Editing an antibody against a dinitrogenase cofactor biosynthesis domain

The target is a dinitrogenase iron-molybdenum cofactor biosynthesis domain-containing protein from Arcobacteraceae.

Target sequence: MLRVVFPTNQKMSYLSVLESNFEESEYLTVLDLNGQNISDVQIIKNPHPNSAFEIVNECKQERFGVLILPENEELPLSELKKSGVSVFLTDSKKTVLDTYSDFINDKLHKLS

Starting antibody Fv, numbered sequentially along each chain: VH: DVQLQESGPSLVKPSQTLSLTCSVTGDSINSDAWSWIRKFPGNRLEYMGYVDYLGITEYNPSLKSRISITRDTSKNQYYLDLNSVTTEDTATYYCANLSLGYWGQGTLVTVSA VL: DIVLTQSPATLSVTPGNSVSLSCRASQSIQNDLHWYQQKSHESPRLLIKYADTLESGIPSRFRGRGRGTRFRLSINSVETEDFGMYFCQQIGSQPLTFGGGTKLEIK

In silico complex, binder last:
Amino acid sequence: MLRVVFPTNQKMSYLSVLESNFEESEYLTVLDLNGQNISDVQIIKNPHPNSAFEIVNECKQERFGVLILPENEELPLSELKKSGVSVFLTDSKKTVLDTYSDFINDKLHKLS
Amino acid sequence: DVQLQESGPSLVKPSQTLSLTCSVTGDSINSDAWSWIRKFPGNRLEYMGYVDYLGITEYNPSLKSRISITRDTSKNQYYLDLNSVTTEDTATYYCANLSLGYWGQGTLVTVSA
Amino acid sequence: DIVLTQSPATLSVTPGNSVSLSCRASQSIQNDLHWYQQKSHESPRLLIKYADTLESGIPSRFRGRGRGTRFRLSINSVETEDFGMYFCQQIGSQPLTFGGGTKLEIK
Repeated sequence: MLRVVFPTNQKMSYLSVLESNFEESEYLTVLDLNGQNISDVQIIKNPHPNSAFEIVNECKQERFGVLILPENEELPLSELKKSGVSVFLTDSKKTVLDTYSDFINDKLHKLS
Repeated sequence: DVQLQESGPSLVKPSQTLSLTCSVTGDSINSDAWSWIRKFPGNRLEYMGYVDYLGITEYNPSLKSRISITRDTSKNQYYLDLNSVTTEDTATYYCANLSLGYWGQGTLVTVSA
Repeated sequence: DIVLTQSPATLSVTPGNSVSLSCRASQSIQNDLHWYQQKSHESPRLLIKYADTLESGIPSRFRGRGRGTRFRLSINSVETEDFGMYFCQQIGSQPLTFGGGTKLEIK
């Protein structure tokens, strides 16, 4: 099961508009993927981890596998990659729905 | 130029299924999300749910066990099924694209023996 | 669910005067609030998105303001075509909810 994470300030699930980055978001909208199907959508309060170690630890605890955000922020990319977490950029603020559609059609830029 | 039009029966008996069609012209339902909203006597509006272009649905929890929203992209239509209706389901039903602000004219459905 | 409370329920006004309609949310929704007008036998018409952004084609006498839990719709110099129902709608949390409405009527 793959968990895909979006920074959001609304609790509108798929219709929430992405916030600029995780630092500015009040919530995380999380899609649980089972193979090619979405099995669940969750909205959780952003714990705002404040170090590279805490960011990686949060991803491990929540089993996050993919992070998607519109703007580049200082994420510990090497440590995330070692932990099996991929980071993607979208090129504009969109809804979770539209961003997920771009993700599954390989239209997003992978940050490495 | 986007138009939404509700169609279906105006009278439904209690315990039956209320079924409505929204026909969309001037835009494709293969983008965005497409909703149903109802207005009760006394002007109370209730959001019922949507279906989107990926086929994902989300429903108001108050209706979750009774509601189904589906689509037929070849006809550019989407549908509402509301099961096990009672007289409390008497309302004017609207189809809408809420992000663009487009609403149908509404259709009054009366639930009566 | 987020409850939106609109007041007053009915507002009587002479054309040419100005009015202000209130919408209060049961919890903070930041600026995730829209305003609709609905005249008799018509569909709702979107007036204002995100508390203060006027939709294309809506007269400038309409103005929205507010953030958090308190929102207002102002109509400067009410015209005869402005009479009808006004609803606020929140888009901050599922399920979407609407206020109970304010009826604007001629005095």

Every structure and change in binding described here is a computed prediction rather than a measurement.

1. How does the starting design respond to heavy-chain E58F + light-chain D32N + light-chain G92Q? Predicted affinity decreases, so the start is kept. In CDR-H2, E58 hydrogen-bonds to target S13 and rests against Y14, whereas phenylalanine makes no lasting contact. In CDR-L1, N32 still touches target Q10 but lacks the aspartate's hydrogen bond. Q92 in CDR-L3 adds a bond to the target's N9 backbone, apparently too little to compensate.

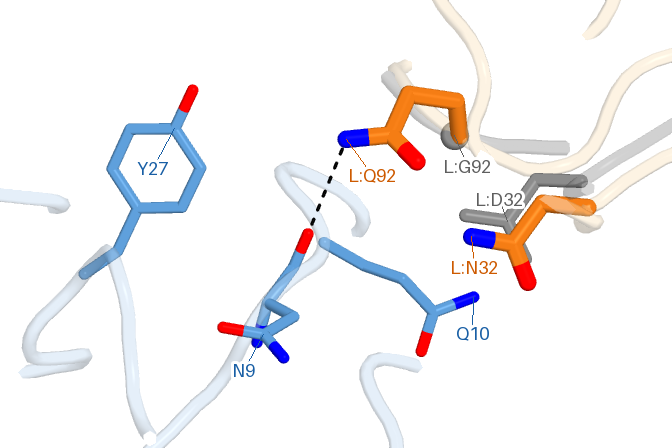
Light-chain G92Q and D32N near target N9, Q10 and Y27, with old side chains gray, new ones orange and target residues blue. These views use one predicted model apiece and draw its polar contacts as dashes; the text goes by what most predictions agree on, which may be fewer bonds.

2. What follows from heavy-chain L54M + light-chain D32N + light-chain L96K? The variant ranks far worse, and the model cannot place it reliably. Originally, L54 in CDR-H2 lies against target L97 and Y100, and L96 in CDR-L3 against target M12. A charged lysine may suit that greasy contact poorly, but no single edit can be blamed.

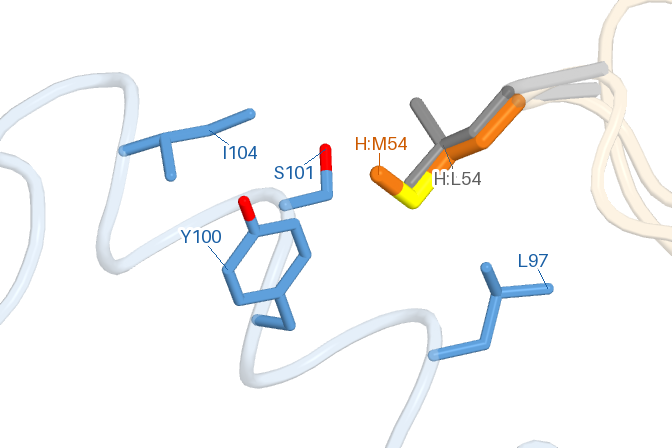
Heavy-chain L54M, overlaid on the earlier complex, with target L97, Y100 and S101.

3. What is the effect of heavy-chain I56Y + light-chain S93N? By the model, this variant is less likely to bind. The CDR-H2 tyrosine keeps isoleucine's contact with target Y14, and also touches I38 and hydrogen-bonds to its backbone. N93 in CDR-L3 meets target K11 as serine does. These contacts do not explain the decline.

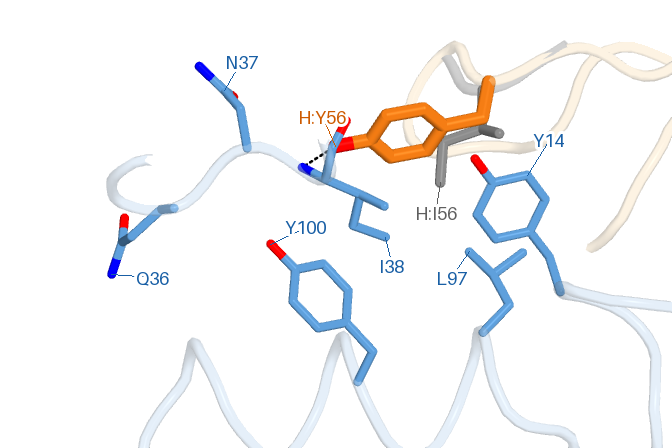
Heavy-chain I56Y with target Y14 and I38.

4. How does heavy-chain Y50W + heavy-chain L54Y + light-chain G92V fare? It is predicted to be highly damaging, and no trustworthy complex emerges. All three side chains grow at existing contacts: Y50 in CDR-H2 meets target L15, L54 meets L97 and Y100, and G92 bonds backbone to backbone with K11. Crowding is a possible cause.

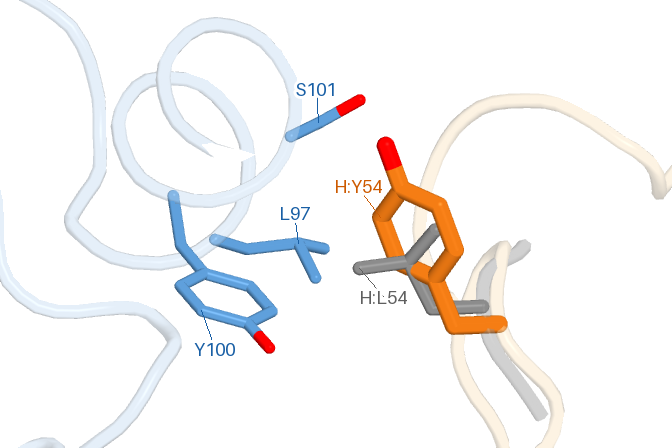
Heavy-chain L54Y, overlaid on the earlier complex, with target L97, Y100 and S101.

5. What about heavy-chain E58F + light-chain D32N + light-chain I91V? Predicted affinity decreases sharply. V91 in CDR-L3 preserves the backbone hydrogen bond to target Q10. As in the first variant, F58 gives up target S13 and Y14, and N32 loses its bond to Q10. Those losses plausibly hurt, though they do not explain why this drop is steeper.

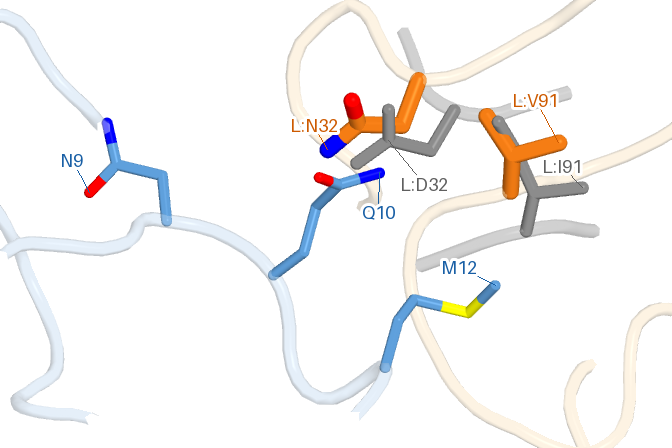
Light-chain D32N and I91V with target N9, Q10 and M12.

6. Where does heavy-chain L54S + light-chain G92Y rank? It ranks far worse than the start. Serine only grazes target L97 and leaves Y100, giving up leucine's hydrophobic contact. Y92 keeps the backbone bond to target K11 and gains a hydrogen bond to Y27, but light-chain D32 loses its bond to Q10. The exposed hydrophobic patch may be the main cost.

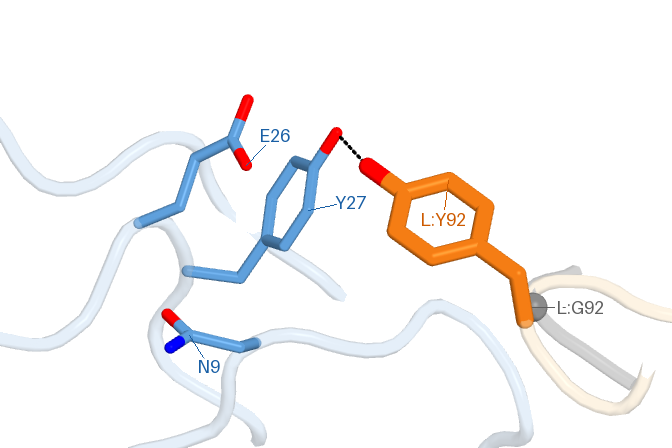
Light-chain G92Y with target N9, E26 and Y27.

7. What happens with heavy-chain D52L + Y53Q + I56Y, all in CDR-H2? The model finds this variant much less likely to bind. L52 adds target Y14 to its L97 contact, and Y56 again reaches I38. Q53 retains the hydrogen bond to target D98 and gains one to the L97 backbone, but loses S101, while heavy-chain L54 slips off L97. The tyrosine ring at 53 may help seat the loop against this helix.

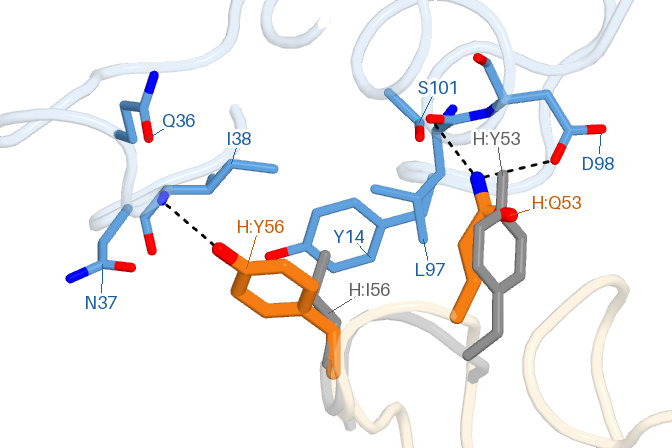
Heavy-chain Y53Q and I56Y with target Y14, I38, L97, D98 and S101.

8. How does light-chain Q30R + G92S compare? Predicted affinity increases, and this becomes the best design so far. In CDR-L1, residue 30 trades a hydrogen bond with target E26 for contact with N9, while S92 keeps the backbone bond to K11. A positive charge near acidic E26 may help, although no salt bridge appears in this structure.

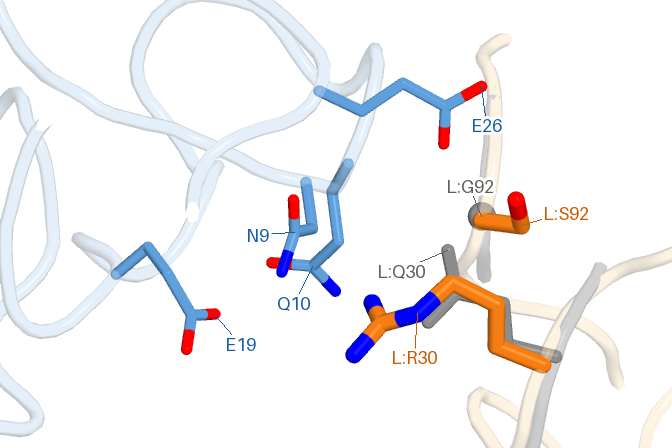
Light-chain G92S and Q30R with target N9, Q10 and E26.

9. What comes of light-chain Y50P + I91G + L96N? The edits are predicted to be tolerated, with no clear change, and are not kept. In CDR-L2, proline loses tyrosine's faint contact with target V17. G91 lacks the backbone bond to target Q10, and N96 only brushes M12. Heavy-chain A33 now rests against target L15, perhaps offsetting these losses.

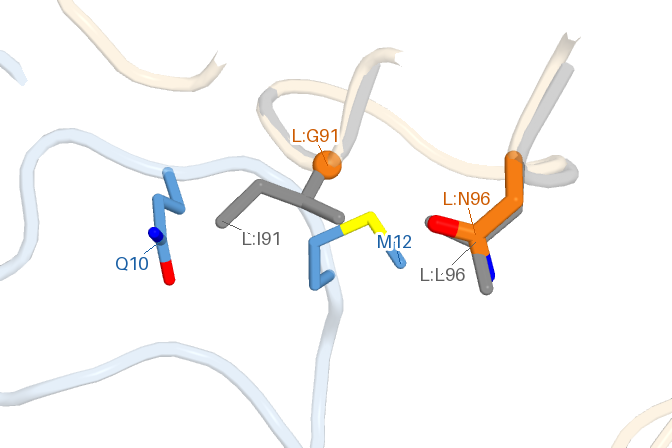
Light-chain I91G and L96N with target Q10 and M12.

10. How does the design take heavy-chain Y50L + Y53I? It ranks far worse, with no dependable placement on the target. The original tyrosines cover target L15, L97 and S101, and Y53 hydrogen-bonds to D98. Aliphatic replacements offer neither a broad ring nor a hydroxyl, which may be why the model struggles.

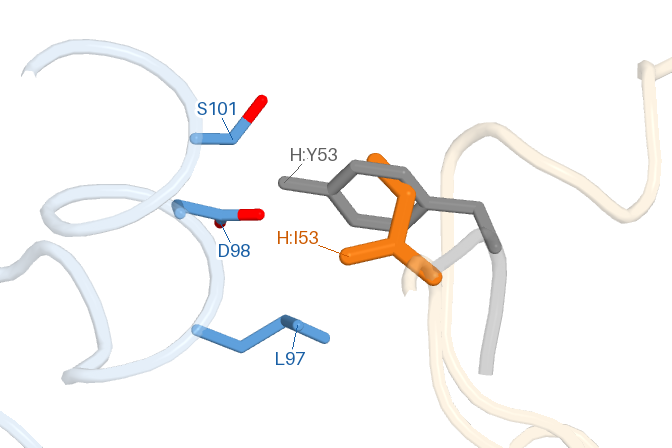
Heavy-chain Y53I, overlaid on the earlier complex, with target L97, D98 and S101.

11. What does heavy-chain S99R + light-chain S93E + light-chain Q94F do? It is predicted to be advantageous, and all three edits carry forward. Where S93 only skims target K11 and M12, glutamate lies along K11 and forms a salt bridge with it. F94 keeps the backbone bond to K11 and offers M12 a more hydrophobic neighbor. Residue 99 in CDR-H3 has no stable contact before or after, so the light-chain pair seems the likelier source of the gain.

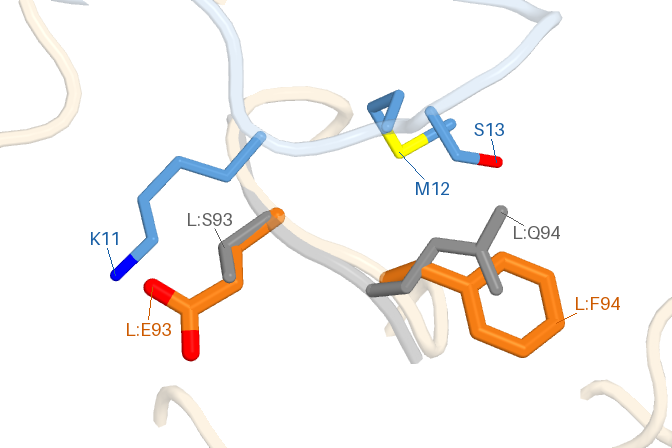
Light-chain Q94F and S93E with target K11, M12 and S13.

12. What results from heavy-chain A33V + light-chain D32N + light-chain S92Q? The variant ranks better and becomes the best design so far. Valine in CDR-H1 presses against target L15, which alanine hardly reaches. Q92 adds a hydrogen bond to the target's N9 backbone, while N32 again gives up the bond to Q10. Two salt bridges also appear, from heavy-chain R99 to target D98 and from light-chain R30 to target E26. N32 and Q92 both featured in the first variant, so their presence in a poorer design does not rule them out.

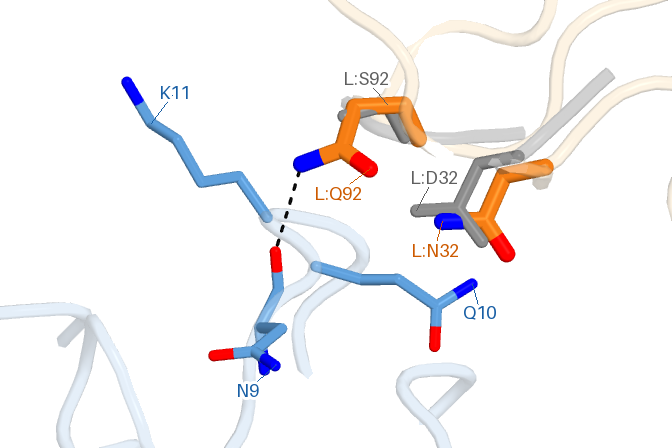
Light-chain S92Q and D32N with target N9, Q10 and K11.

13. How does heavy-chain Y50H + heavy-chain L54W + light-chain L96F perform? Predicted affinity decreases greatly. H50 keeps target L15 and hydrogen-bonds to Y14, and F96 touches L15 as well as M12. However, W54 leaves target L97, contacting Y100 and S101, and heavy-chain V33 loses L15. The new rings may disrupt a close hydrophobic fit despite the added contacts.

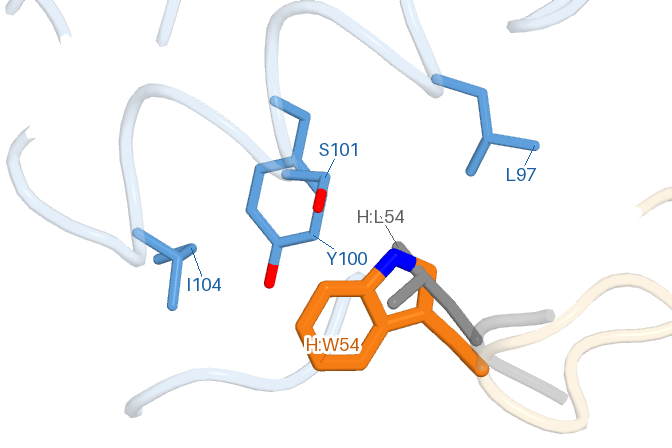
Heavy-chain L54W with target L97, Y100 and S101.

14. What does the model make of heavy-chain Y50N + Y53A? Binding becomes much less likely by its estimate. N50 scarcely reaches target L15, and A53 loses L97, D98 and S101. Heavy-chain L54 also loses target Y100, and heavy-chain E58 loses S13 and Y14, suggesting that the two tyrosines support the rest of CDR-H2.

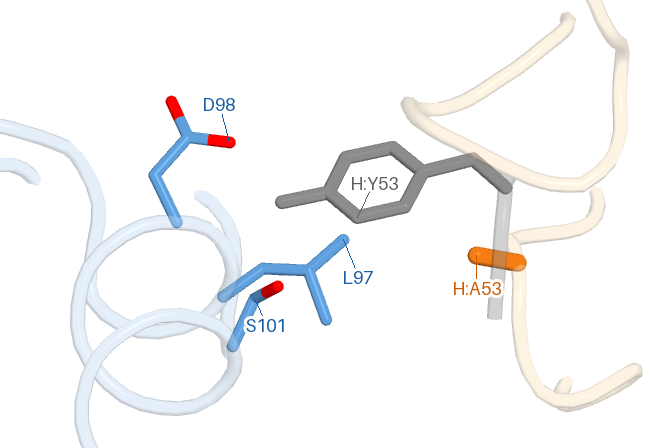
Heavy-chain Y53A with target L97, D98 and S101.

15. What changes with heavy-chain I56P + light-chain R30N? The pair is predicted to be damaging. Proline still touches target Y14, though it may constrain the loop. The short, neutral N30 loses the salt bridge to target E26 and most of the contact with N9. Heavy-chain R99 loses its bridge to target D98 too, so weaker charge pairing is a plausible cause.

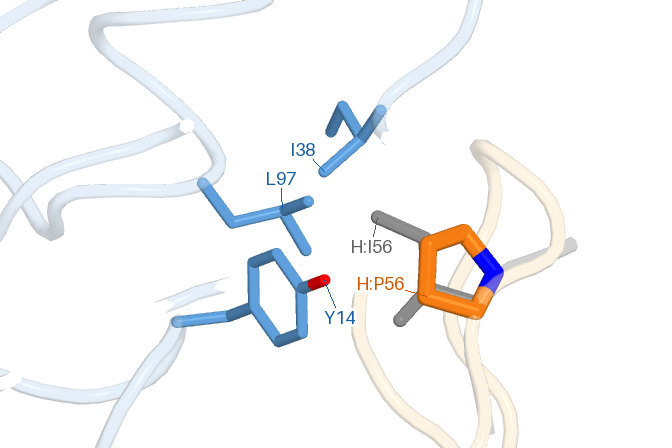
Heavy-chain I56P with target Y14, I38 and L97.

16. How does heavy-chain Y53L + heavy-chain E58D + light-chain Y50R turn out? It ranks worse, and the best design so far stands. The antibody shifts, with L53 meeting target Y14, I38 and L97 but losing D98 and S101. The shorter D58 reaches neither S13 nor Y14. Light-chain R50 gains firmer contact with target V17 and a salt bridge to E19, but heavy-chain Y50 loses L15, and heavy-chain D52 and L54 lose L97. The new contacts apparently do not repay the old.

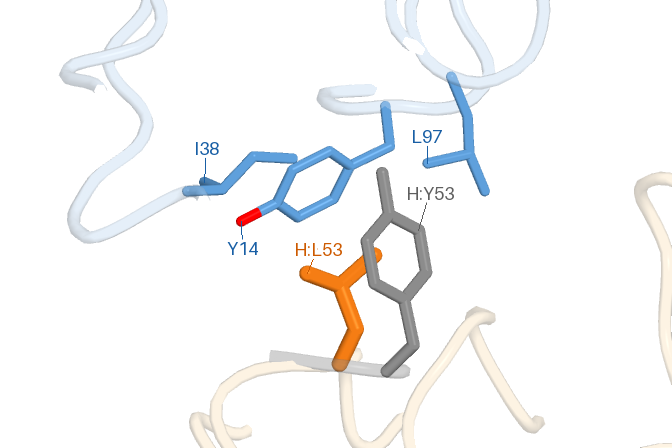
Heavy-chain Y53L with target Y14, I38 and L97, the earlier antibody overlaid on the new position.

The best design overall is variant 12, which ranks far better than the start and has a confidently modelled interface. It carries heavy-chain A33V + S99R and light-chain Q30R + D32N + G92Q + S93E + Q94F.

Final sequence: VH: DVQLQESGPSLVKPSQTLSLTCSVTGDSINSDVWSWIRKFPGNRLEYMGYVDYLGITEYNPSLKSRISITRDTSKNQYYLDLNSVTTEDTATYYCANLRLGYWGQGTLVTVSA VL: DIVLTQSPATLSVTPGNSVSLSCRASQSIRNNLHWYQQKSHESPRLLIKYADTLESGIPSRFRGRGRGTRFRLSINSVETEDFGMYFCQQIQEFPLTFGGGTKLEIK

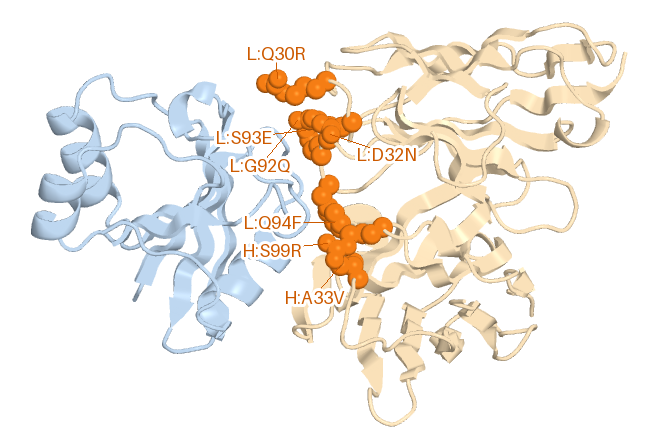
The final complex, with the target pale blue, the antibody pale orange and side chains that differ from the start as orange spheres.

On the heavy chain, the predictions favor keeping CDR-H2 intact: tyrosine at 50 for target L15, tyrosine at 53 for L97, D98 and S101, leucine at 54 for L97 and Y100, isoleucine at 56 for Y14, and glutamate at 58 for S13 and Y14. Every variant that alters this loop ranks worse, although each carries several edits. Around it, they favor a small hydrophobic valine at 33 for target L15 and an arginine at 99 for T95 and D98.

On the light chain, the predictions favor arginine at 30 beside target E26, glutamine at 92 reaching the N9 backbone, glutamate at 93 along K11, and phenylalanine at 94 against M12, with the backbone bonds from 92 and 94 to K11 preserved. These edits arrive in groups, so their individual worth is uncertain. What the model argues against is shrinking the heavy-chain tyrosines, resizing heavy-chain L54, or trading established contacts for new ones at the edge of the site.